This site on the putative regulatory protein LEPBI_I0950 from Leptospiraceae poses a mixed chemical problem. Flexible lysine and arginine side chains lie among nonpolar groups and exposed backbone, so an antibody must cover the greasy surfaces without leaving charges or hydrogen-bonding groups buried and unpaired. All structures and binding effects described here are computed estimates, and none has been tested experimentally.

Target sequence: MSSFPVLNVGFSNVVFVSKILTILLADSAGAKRLRTEAKSENRLIDATCGRKTRSVLVLESGHILLSAIRPESLSKRLETGDNHIGEGEEESED

Starting antibody Fv: VH: QVQLQESGPELVKPGASVKISCKASGYNFTGYTMSWVKQSNGKSLEWIGIILPISGNTNYNQKFKGKATLTVDQASSTAYMQLNSLTSEDSAVYYCVRHGSDEDGTDYWGQGTTLTVSS VL: DIVLTQSPSSIYASLGERVTLTCKASQDIDDYLNWFQQKPGKSPKTLIYRASNLADGVPSRFSGGGSGQDYSLTISSLEFEDIGIYYCLQNYKAPLTFGGGTRLEIK

Predicted complex (target, then binder):
């Protein structure tokens, strides 16, 4: 799985795959605590552009990245290398 | 309070390039995404592209690919847009826009930079 | 690209009137619709995000509504400072797109 060194986390904002430790559902209690802590420490990266957060990505640097893309869509992007899965939420497939 | 201060007006000749700056203050610069928007004739609005300041990664409206280049300087909390090969069609007001968060989706707009391309 | 169609093109209304503007999207955009105001000679100011959330510092006489493809902005009691052009913006899908604007004037 080295064909896709980046993951699209919305609007073609990307993260290097090697820097991601885990992807969490935004509604979990653990994810909520992590984002609160990261915000207070200026380690929060909001890539939602004002949309609802669906995923919380924990990065090796200790930064927390918020994405409007669902964890299962991000996981599929990682497995298939198709960075457009789940874009626009529901979607508009080509 | 969030402030975006854009560089001053530009009067340039066709064929030249210009680099417009947007200095951010009042928030964590690397924590939010930023777009650039073109407003023509005081009304028609077009999205040029978006940049993620922590990484420098960009996504462009296909219409502006090759015309615009977005960059940032994290140390000075400043975003830049370079426009190349200018024509009269590029005369417009250009805004930087800091996008909101999921908790406060308020977008913040710069004051605008007027570009006039004239011989 | 997602097309946003605003109506009416212009509104002439009296102080204190209730004013409603509409924005129709060419597809369902799941409430990812923002409204902003541009007063003459000024930079844009965000009023509403995600269809119905009042942006920071915006008076409570402004409200947003709608869903799916059909969205609205309401000013419950028009004030003189509300003169300007109102735009909708979708951030559901790139490229981000804007409505053509509604001009609001006091008669």
């Amino acid at each position: 799985m080295s064909s896709f060194p980046v993951l699209n986390v919305g609007f073609s904002n990307v993260v290097f795959v090697s820097k991601i430790l885990t992807i969490l559902l935004a509604d979990s209690a653990g994810a909520k605590r992590l984002r609160t802590e990261a915000k207070s420490e200026n380690r929060l990266i909001d890539a939602t552009c004002g949309r609802k957060t669906r995923s919380v990505l924990v990065l090796e640097s200790g930064h927390i990245l918020l994405s409007a893309i669902r964890p299962e869509s991000l996981s599929k992007r990682l497995e298939t290398g198709d960075n457009h899965i789940g874009e626009g939420e529901e979607e508009s497939e080509d | 309070q969030v402030q975006l201060q854009e560089s001053g007006p530009e009067l340039v000749k066709p064929g030249a390039s210009v680099k417009i700056s947007c200095k951010a203050s009042g928030y964590n610069f690397t924590g939010y995404t930023m777009s650039w928007v073109k407003q023509s004739n005081g009304k028609s609005l077009e999205w040029i592209g978006i940049i993620l300041p922590i990484s420098g990664n960009t996504n462009y409206n296909q219409k502006f690919k090759g015309k615009a280049t977005l960059t940032v300087d994290q140390a000075s909390s400043t975003a830049y847009m370079q426009l190349n090969s200018l024509t009269s069609e590029d005369s417009a007001v250009y805004y930087c826009v800091r996008h909101g968060s999921d908790e406060d989706g308020t977008d913040y707009w710069g004051q605008g930079t007027t570009l006039t391309v004239s011989s | 690209d997602i097309v946003l169609t605003q109506s009416p093109s212009s509104i002439y209304a009296s102080l204190g009137e209730r004013v409603t503007l509409t924005c129709k999207a060419s597809q369902d955009i799941d409430d990812y619709l923002n409204w902003f105001q541009q007063k003459p000679g000024k930079s844009p100011k965000t009023l509403i995000y995600r269809a119905s959330n009042l942006a920071d510092g915006v008076p409570s006489r402004f409200s947003g509504g709608g869903s799916g493809q059909d969205y609205s902005l309401t000013i419950s009691s028009l004030e003189f400072e509300d003169i300007g052009i109102y735009y909708c913006l979708q951030n559901y899908k790139a490229p981000l797109t804007f409505g053509g604007g509604t001009r609001l004037e006091i008669k």

HC and LC mark residues of the heavy and light chains, and residues without a chain label belong to the target. Numbering is sequential along each chain, not by an antibody scheme.

In the starting model, HC CDR-H1 lies along N42 to C49, and CDR-H2 meets F11 to V14. In CDR-H3, HC D102 and HC E103 pair with R35, the glutamate also reaching K39. The light chain contacts F11 and the C49 to R51 loop. Each design is built on the running best and compared with it.

## Design 1

HC T33F/N57S with LC Y32D leaves the modelled interaction about unchanged. HC F33 extends the threonine's C49 contact to F11, N13 and A47. HC S57 hydrogen-bonds to N13, whereas the asparagine bonded to the V14 backbone, and LC D32 lies against R51 as the tyrosine did. The broader contact brings no net gain, and the starting antibody remains the running best.

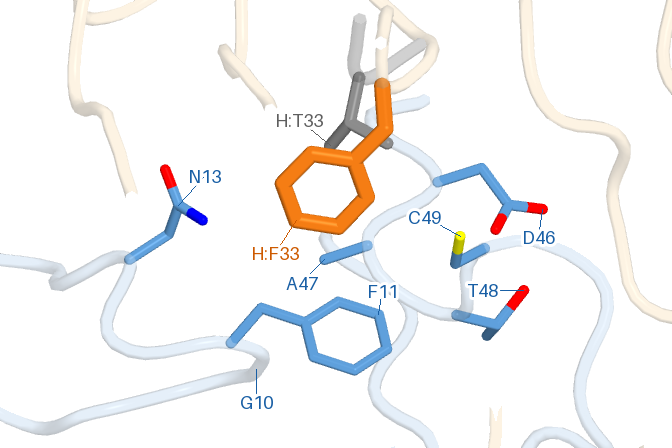
HC T33F near F11, N13, A47 and C49, with the old side chain gray, the new one orange and target residues blue. Only one of the repeated predictions is pictured each time, with dashes for its possible hydrogen bonds; the text goes by what most predictions agree on, which may be fewer bonds.

## Design 2

HC T33I/G105N is computed to be strongly unfavorable. Previously, HC T33 rested on C49 and HC G105, in CDR-H3, just reached G50. The variant cannot be placed reliably, so no contacts explain the loss, although a side chain in place of glycine could restrict the loop.

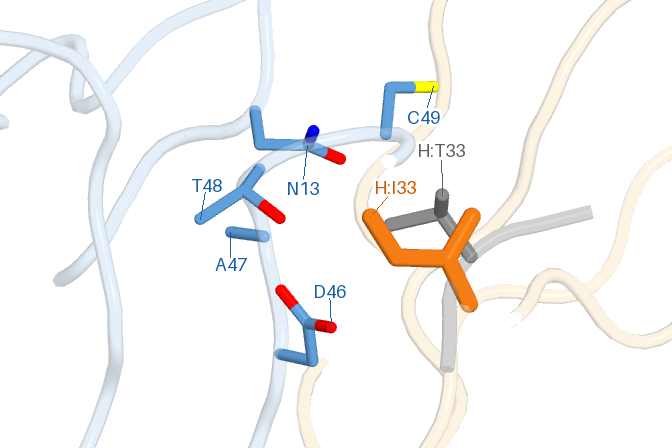
HC T33I near A47, T48 and C49.

## Design 3

With HC G31T/N57S and LC Y32D, the modelled interaction gets stronger. HC T31 keeps the glycine's backbone hydrogen bond to D46 and adds packing and a hydrogen bond at L44, plausibly suiting a side chain that is both small and partly polar. HC S57 gives up the V14 bond. LC D32 stays against R51, while nearby LC D30 gains a salt bridge with R54. All three replacements enter the new running best.

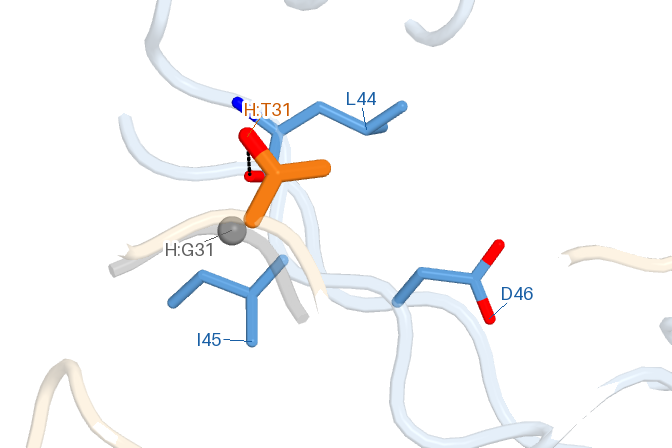
HC G31T beside L44, I45 and D46.

## Design 4

The modelled interaction gets much weaker with HC T31Y/D102W and LC Y92V. The original residues contacted L44, R35 and G88, respectively, and the variant has no dependable placement. Tryptophan cannot reproduce the salt bridge from HC D102 to R35, a plausible cost that is not separable from the other changes.

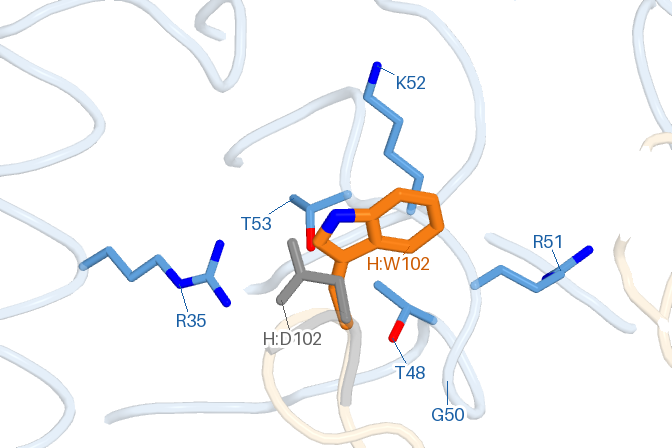
HC D102W near R35, K52 and T53, with the variant overlaid on the earlier pose.

## Design 5

HC T31G/T106K with LC D32Y is computed to be roughly neutral. HC G31 loses the L44 contacts but still bonds to D46. LC Y32 remains against R51, and the bridge from LC D30 to R54 disappears. HC 106 makes no lasting contact as either residue. Undoing two replacements from design 3 costs little here, which cautions against crediting either for that gain. The running best is unchanged.

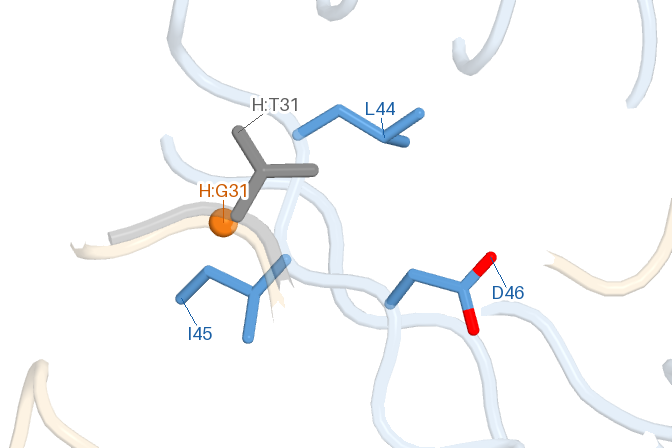
HC T31G beside L44, I45 and D46.

## Design 6

HC T30V/N59H/E103W weakens the modelled interaction. HC W103 lies against K39 but forfeits the glutamate's salt bridges to R35 and K39. HC H59 trades a hydrogen bond to the F11 backbone for one to S12, and HC V30 loses a marginal L44 contact. Aromatic packing may be a poor substitute for charge pairing on this basic helix.

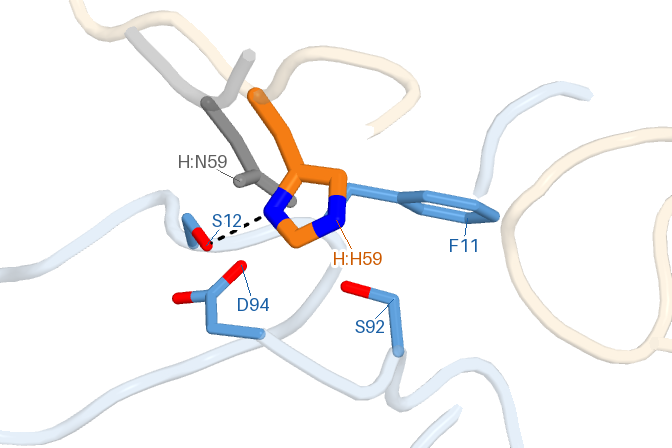
HC N59H near F11, S12 and S92.

## Design 7

Combining HC T31Y with LC Y92W is computed to be highly unfavorable. HC Y31 still touches L44 and bonds to D46, but lacks the threonine's hydrogen bond to L44. LC W92, in CDR-L3, extends the G88 contact to E89. HC D102 also loses its bond to the T53 backbone. These modest changes do not explain so large a loss.

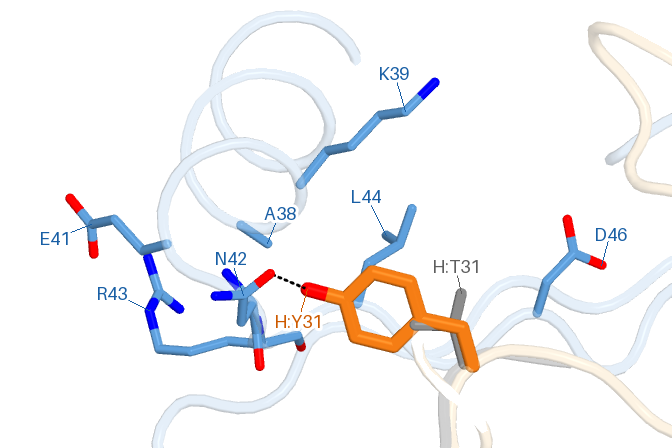
HC T31Y near N42, L44 and D46.

## Design 8

HC Y32D/E103D makes the modelled interaction far weaker. At HC 32, a ring resting on D46 becomes a carboxylate close to that like charge. HC D103 keeps the glutamate's charge but is one methylene shorter, and it only grazes R35 and K39. Repulsion and insufficient reach probably both contribute.

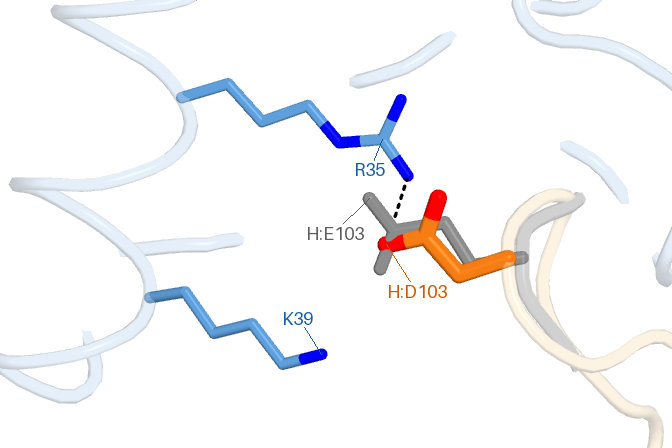
HC E103D facing R35 and K39.

## Design 9

A large loss in the modelled interaction follows HC L52K with LC K93Y. HC L52 sat against N13 and I45, while LC K93 only skirted F11, G88 and E89. The variant's position is too uncertain to assign contacts, though burying a lysine beside I45 would be expected to be costly.

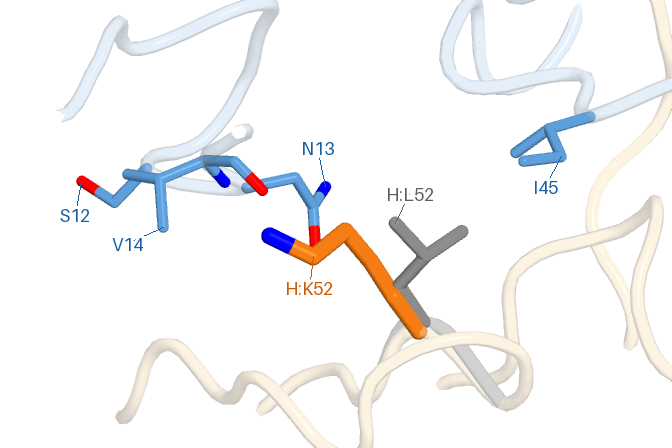
HC L52K near N13 and I45, with the variant superposed on the earlier pose.

## Design 10

HC Y32N/H99Y with LC N91L is computed to be very unfavorable. HC N32 largely withdraws from D46, while HC Y99 preserves the histidine's C49 contact. LC L91 loses the asparagine's hydrogen bond to the C49 backbone and instead meets G50 and R51. The antibody shifts, separating HC L52 and HC I54 from I45 and breaking the bond from HC N59 to F11. The cost may therefore be spread across the interface.

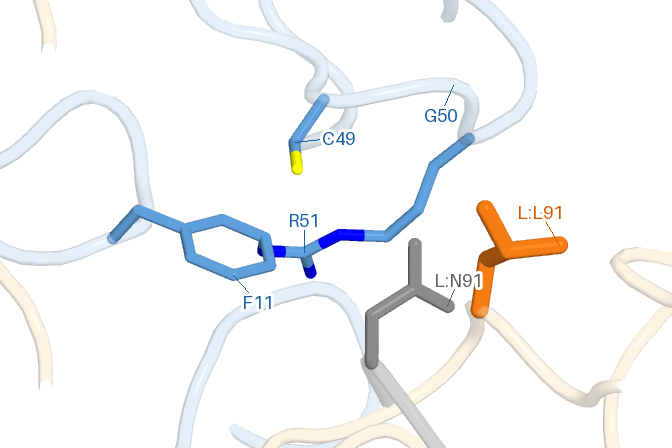
LC N91L beside C49, G50 and R51.

## Design 11

With HC T31L and LC K93L, the modelled interaction gets weaker. HC L31 spreads over N42, L44 and I45 but cannot make the threonine's hydrogen bond to L44. LC L93 replaces glancing contacts with packing against the acidic E87, and HC D102 loses its T53 backbone bond. The added nonpolar contact apparently does not compensate for the polar changes.

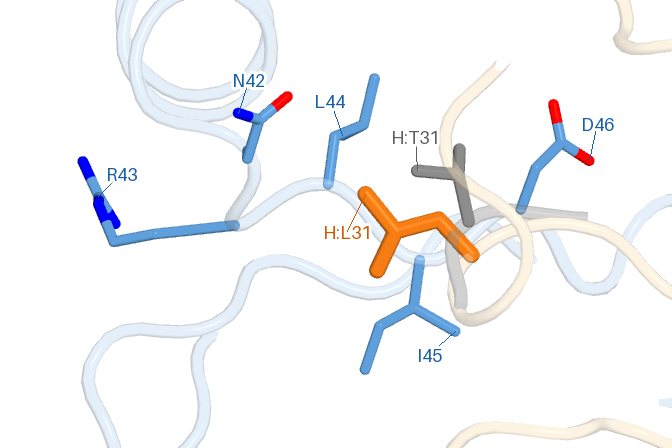
HC T31L near N42, L44 and I45.

## Design 12

The CDR-H2 replacements HC L52F/S57L/N59V are computed to be sharply unfavorable. HC F52 leaves I45 for F11, A47 and C49 while retaining N13, which HC L57 now also covers. HC V59 touches F11 without the asparagine's backbone hydrogen bond. LC N91 loses R51, and LC A94 loses F11. A greasier loop may leave the polar groups around N13 poorly satisfied.

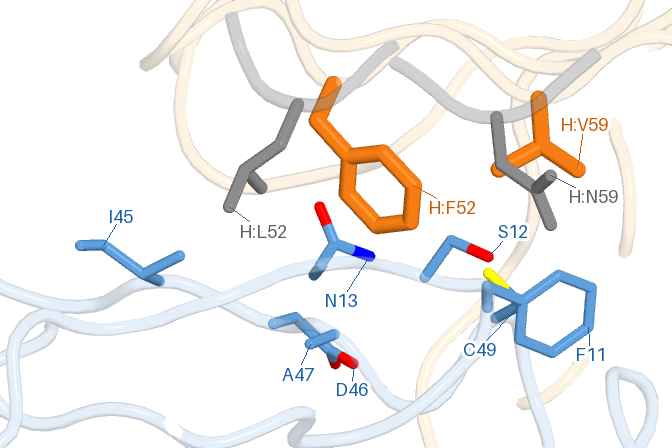
HC L52F/N59V near F11, S12, N13 and C49.

## Design 13

LC D30N/R50S greatly weakens the modelled interaction. Neutral LC N30, in CDR-L1, cannot keep the salt bridge with R54. LC S50, in CDR-L2, loses the arginine's hydrogen bond to the G50 backbone and its contact with R51, from which LC N91 also separates. Both charge and side-chain length appear useful along this loop, although their effects are not separated.

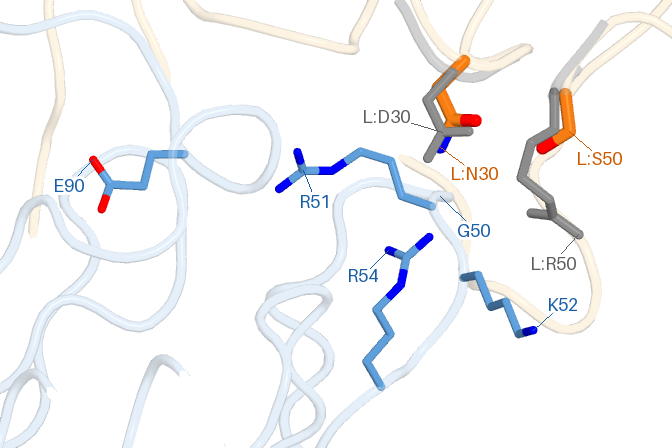
LC D30N/R50S near G50, R51 and R54.

## Design 14

For HC D102P/G105L with LC Y92T, the computed effect is severely unfavorable, and no trustworthy complex emerges. Proline removes the carboxylate that paired with R35 at a position that also bonded to T53. The other replacements add bulk near G50 and remove a ring from G88. Distortion of CDR-H3 is possible but not demonstrated.

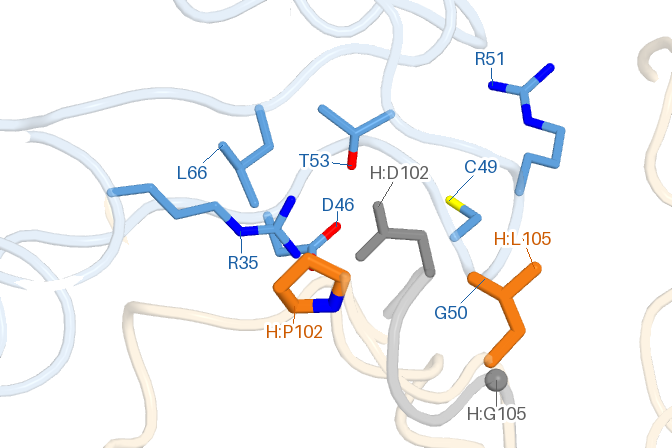
HC D102P/G105L near R35, G50 and T53, with the variant overlaid on the earlier pose.

## Design 15

The modelled interaction becomes much weaker with HC S57M/N59L and LC D32L. HC M57 reaches V14, which the serine only brushed, and HC L59 covers F11 and S12 without the F11 hydrogen bond. LC L32 stays on R51 and adds E91, but LC D30 loses R54, and LC R50 and LC N91 lose R51. Hydrocarbon in place of polar groups seems to suit these surfaces poorly.

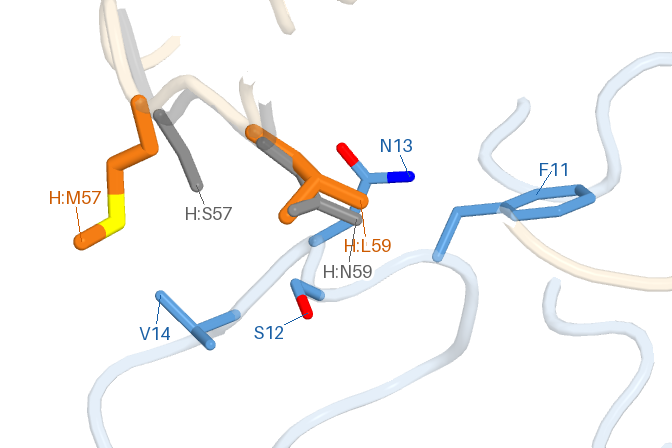
HC S57M/N59L along F11, S12, N13 and V14.

## Design 16

HC N28T/T33F is computed to be favorable. HC T28 gives up the asparagine's hold on N42, while HC F33 covers F11 and A47 as well as C49. The antibody shifts: HC T31 loses its L44 packing and D46 bond, HC S55 bonds to N13, and HC D102 gains a backbone bond to D46 and contact with L66. The ring plausibly suits this nonpolar patch, but it brought no net gain in design 1, so context seems to matter. Both replacements join the running best.

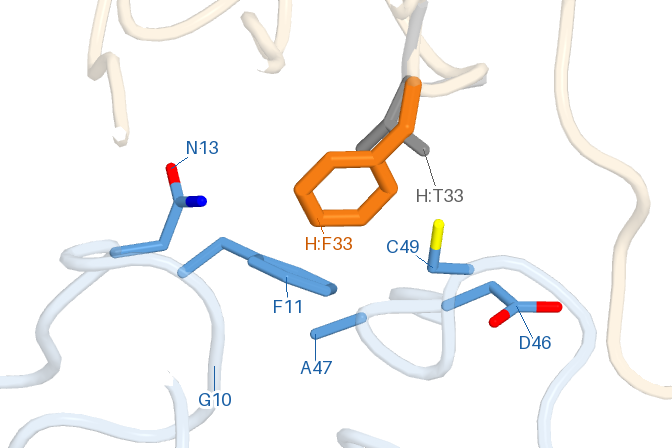
HC T33F near F11, A47 and C49, with the previous antibody overlaid on the new pose.

## Design 17

Under HC F33L/S57G, the modelled interaction gets weaker. HC L33 retains A47 and C49 but not F11, and HC G57 keeps only a faint contact with N13. The antibody shifts again, recovering N42 and L44 while losing the HC S55 and HC D102 contacts gained in design 16. This is consistent with the ring supporting that arrangement, though the glycine may contribute.

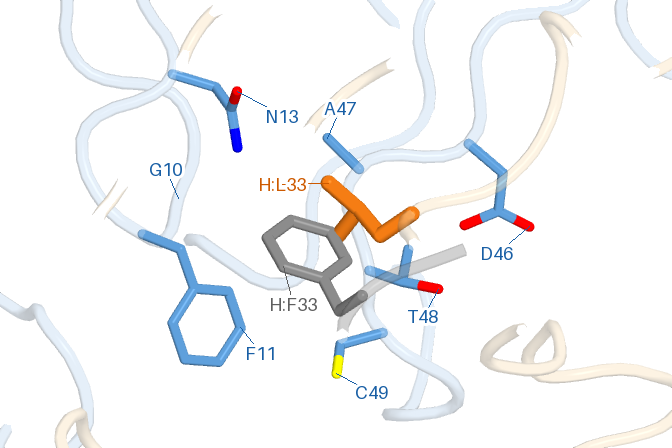
HC F33L near F11, A47 and C49.

## Design 18

HC N59V/H99W is computed to be strongly unfavorable. HC N59 lay against F11 and HC H99 against C49, but the variant cannot be positioned with confidence. Tryptophan might crowd the patch already occupied by HC F33, though no contacts are available to confirm this.

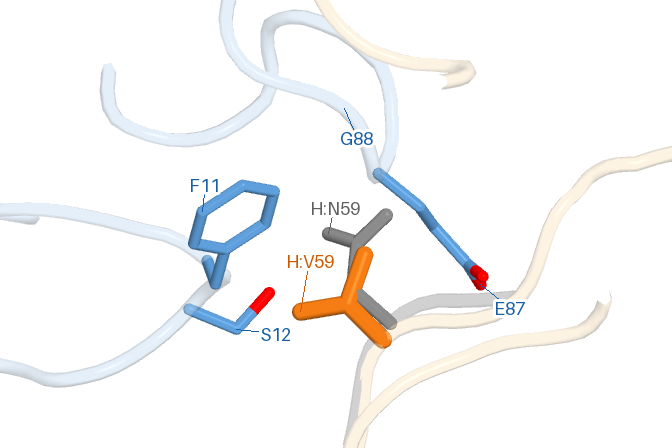
HC N59V near F11 and S12, with the variant superposed on the earlier pose.

## The overall best and the target's preferences

Design 16 is the overall best, carrying HC N28T/G31T/T33F/N57S and LC Y32D. Its modelled interaction is far stronger than that of the starting antibody, and its interface is predicted with confidence.

Final antibody Fv: VH: QVQLQESGPELVKPGASVKISCKASGYTFTTYFMSWVKQSNGKSLEWIGIILPISGSTNYNQKFKGKATLTVDQASSTAYMQLNSLTSEDSAVYYCVRHGSDEDGTDYWGQGTTLTVSS VL: DIVLTQSPSSIYASLGERVTLTCKASQDIDDDLNWFQQKPGKSPKTLIYRASNLADGVPSRFSGGGSGQDYSLTISSLEFEDIGIYYCLQNYKAPLTFGGGTRLEIK

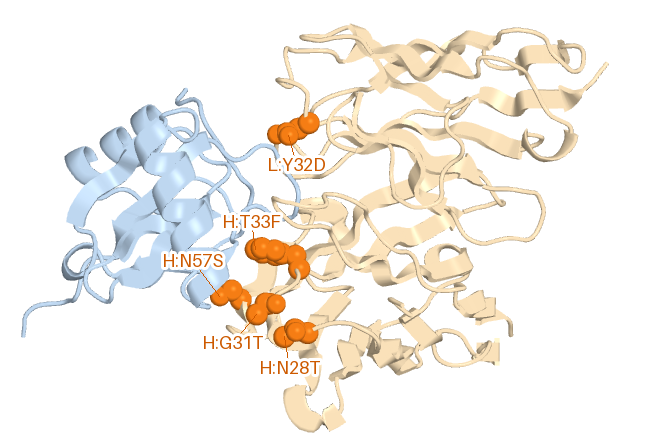
The whole final complex, with the target pale blue, the antibody pale orange and side chains that differ from the start as orange spheres.

The predictions favor a compact nonpolar center surrounded by well-placed polar groups, although no design isolates a single replacement. At the center, an aromatic ring at HC 33 covers F11, A47 and C49, supported by HC I50 and LC L96 on F11 and HC H99 on C49. Beside it, HC L52 lies against N13, HC S55 hydrogen-bonds to that residue, and HC N59 meets F11. The G50 backbone takes hydrogen bonds from the HC G100 backbone and the long side chain of LC R50.

Around this center, the models favor acids with sufficient reach. HC D102 pairs with R35 and bonds to T53, and HC E103 pairs with K39. LC D30 bridges to K52, R54 and R70, with LC D32 also engaging R54 and LC Y92 resting on R54 and R70.

The predictions argue against removing the acids at HC 102, HC 103 or LC 30, shortening HC E103, or placing a carboxylate at HC 32 beside D46. They also disfavor designs with bulky residues at HC 31, larger rings at HC 99, side chains at HC 105, lysine at HC 52 or hydrocarbon in place of HC N59. Added contact is not enough on this target when it comes at the cost of hydrogen bonds and charge pairs.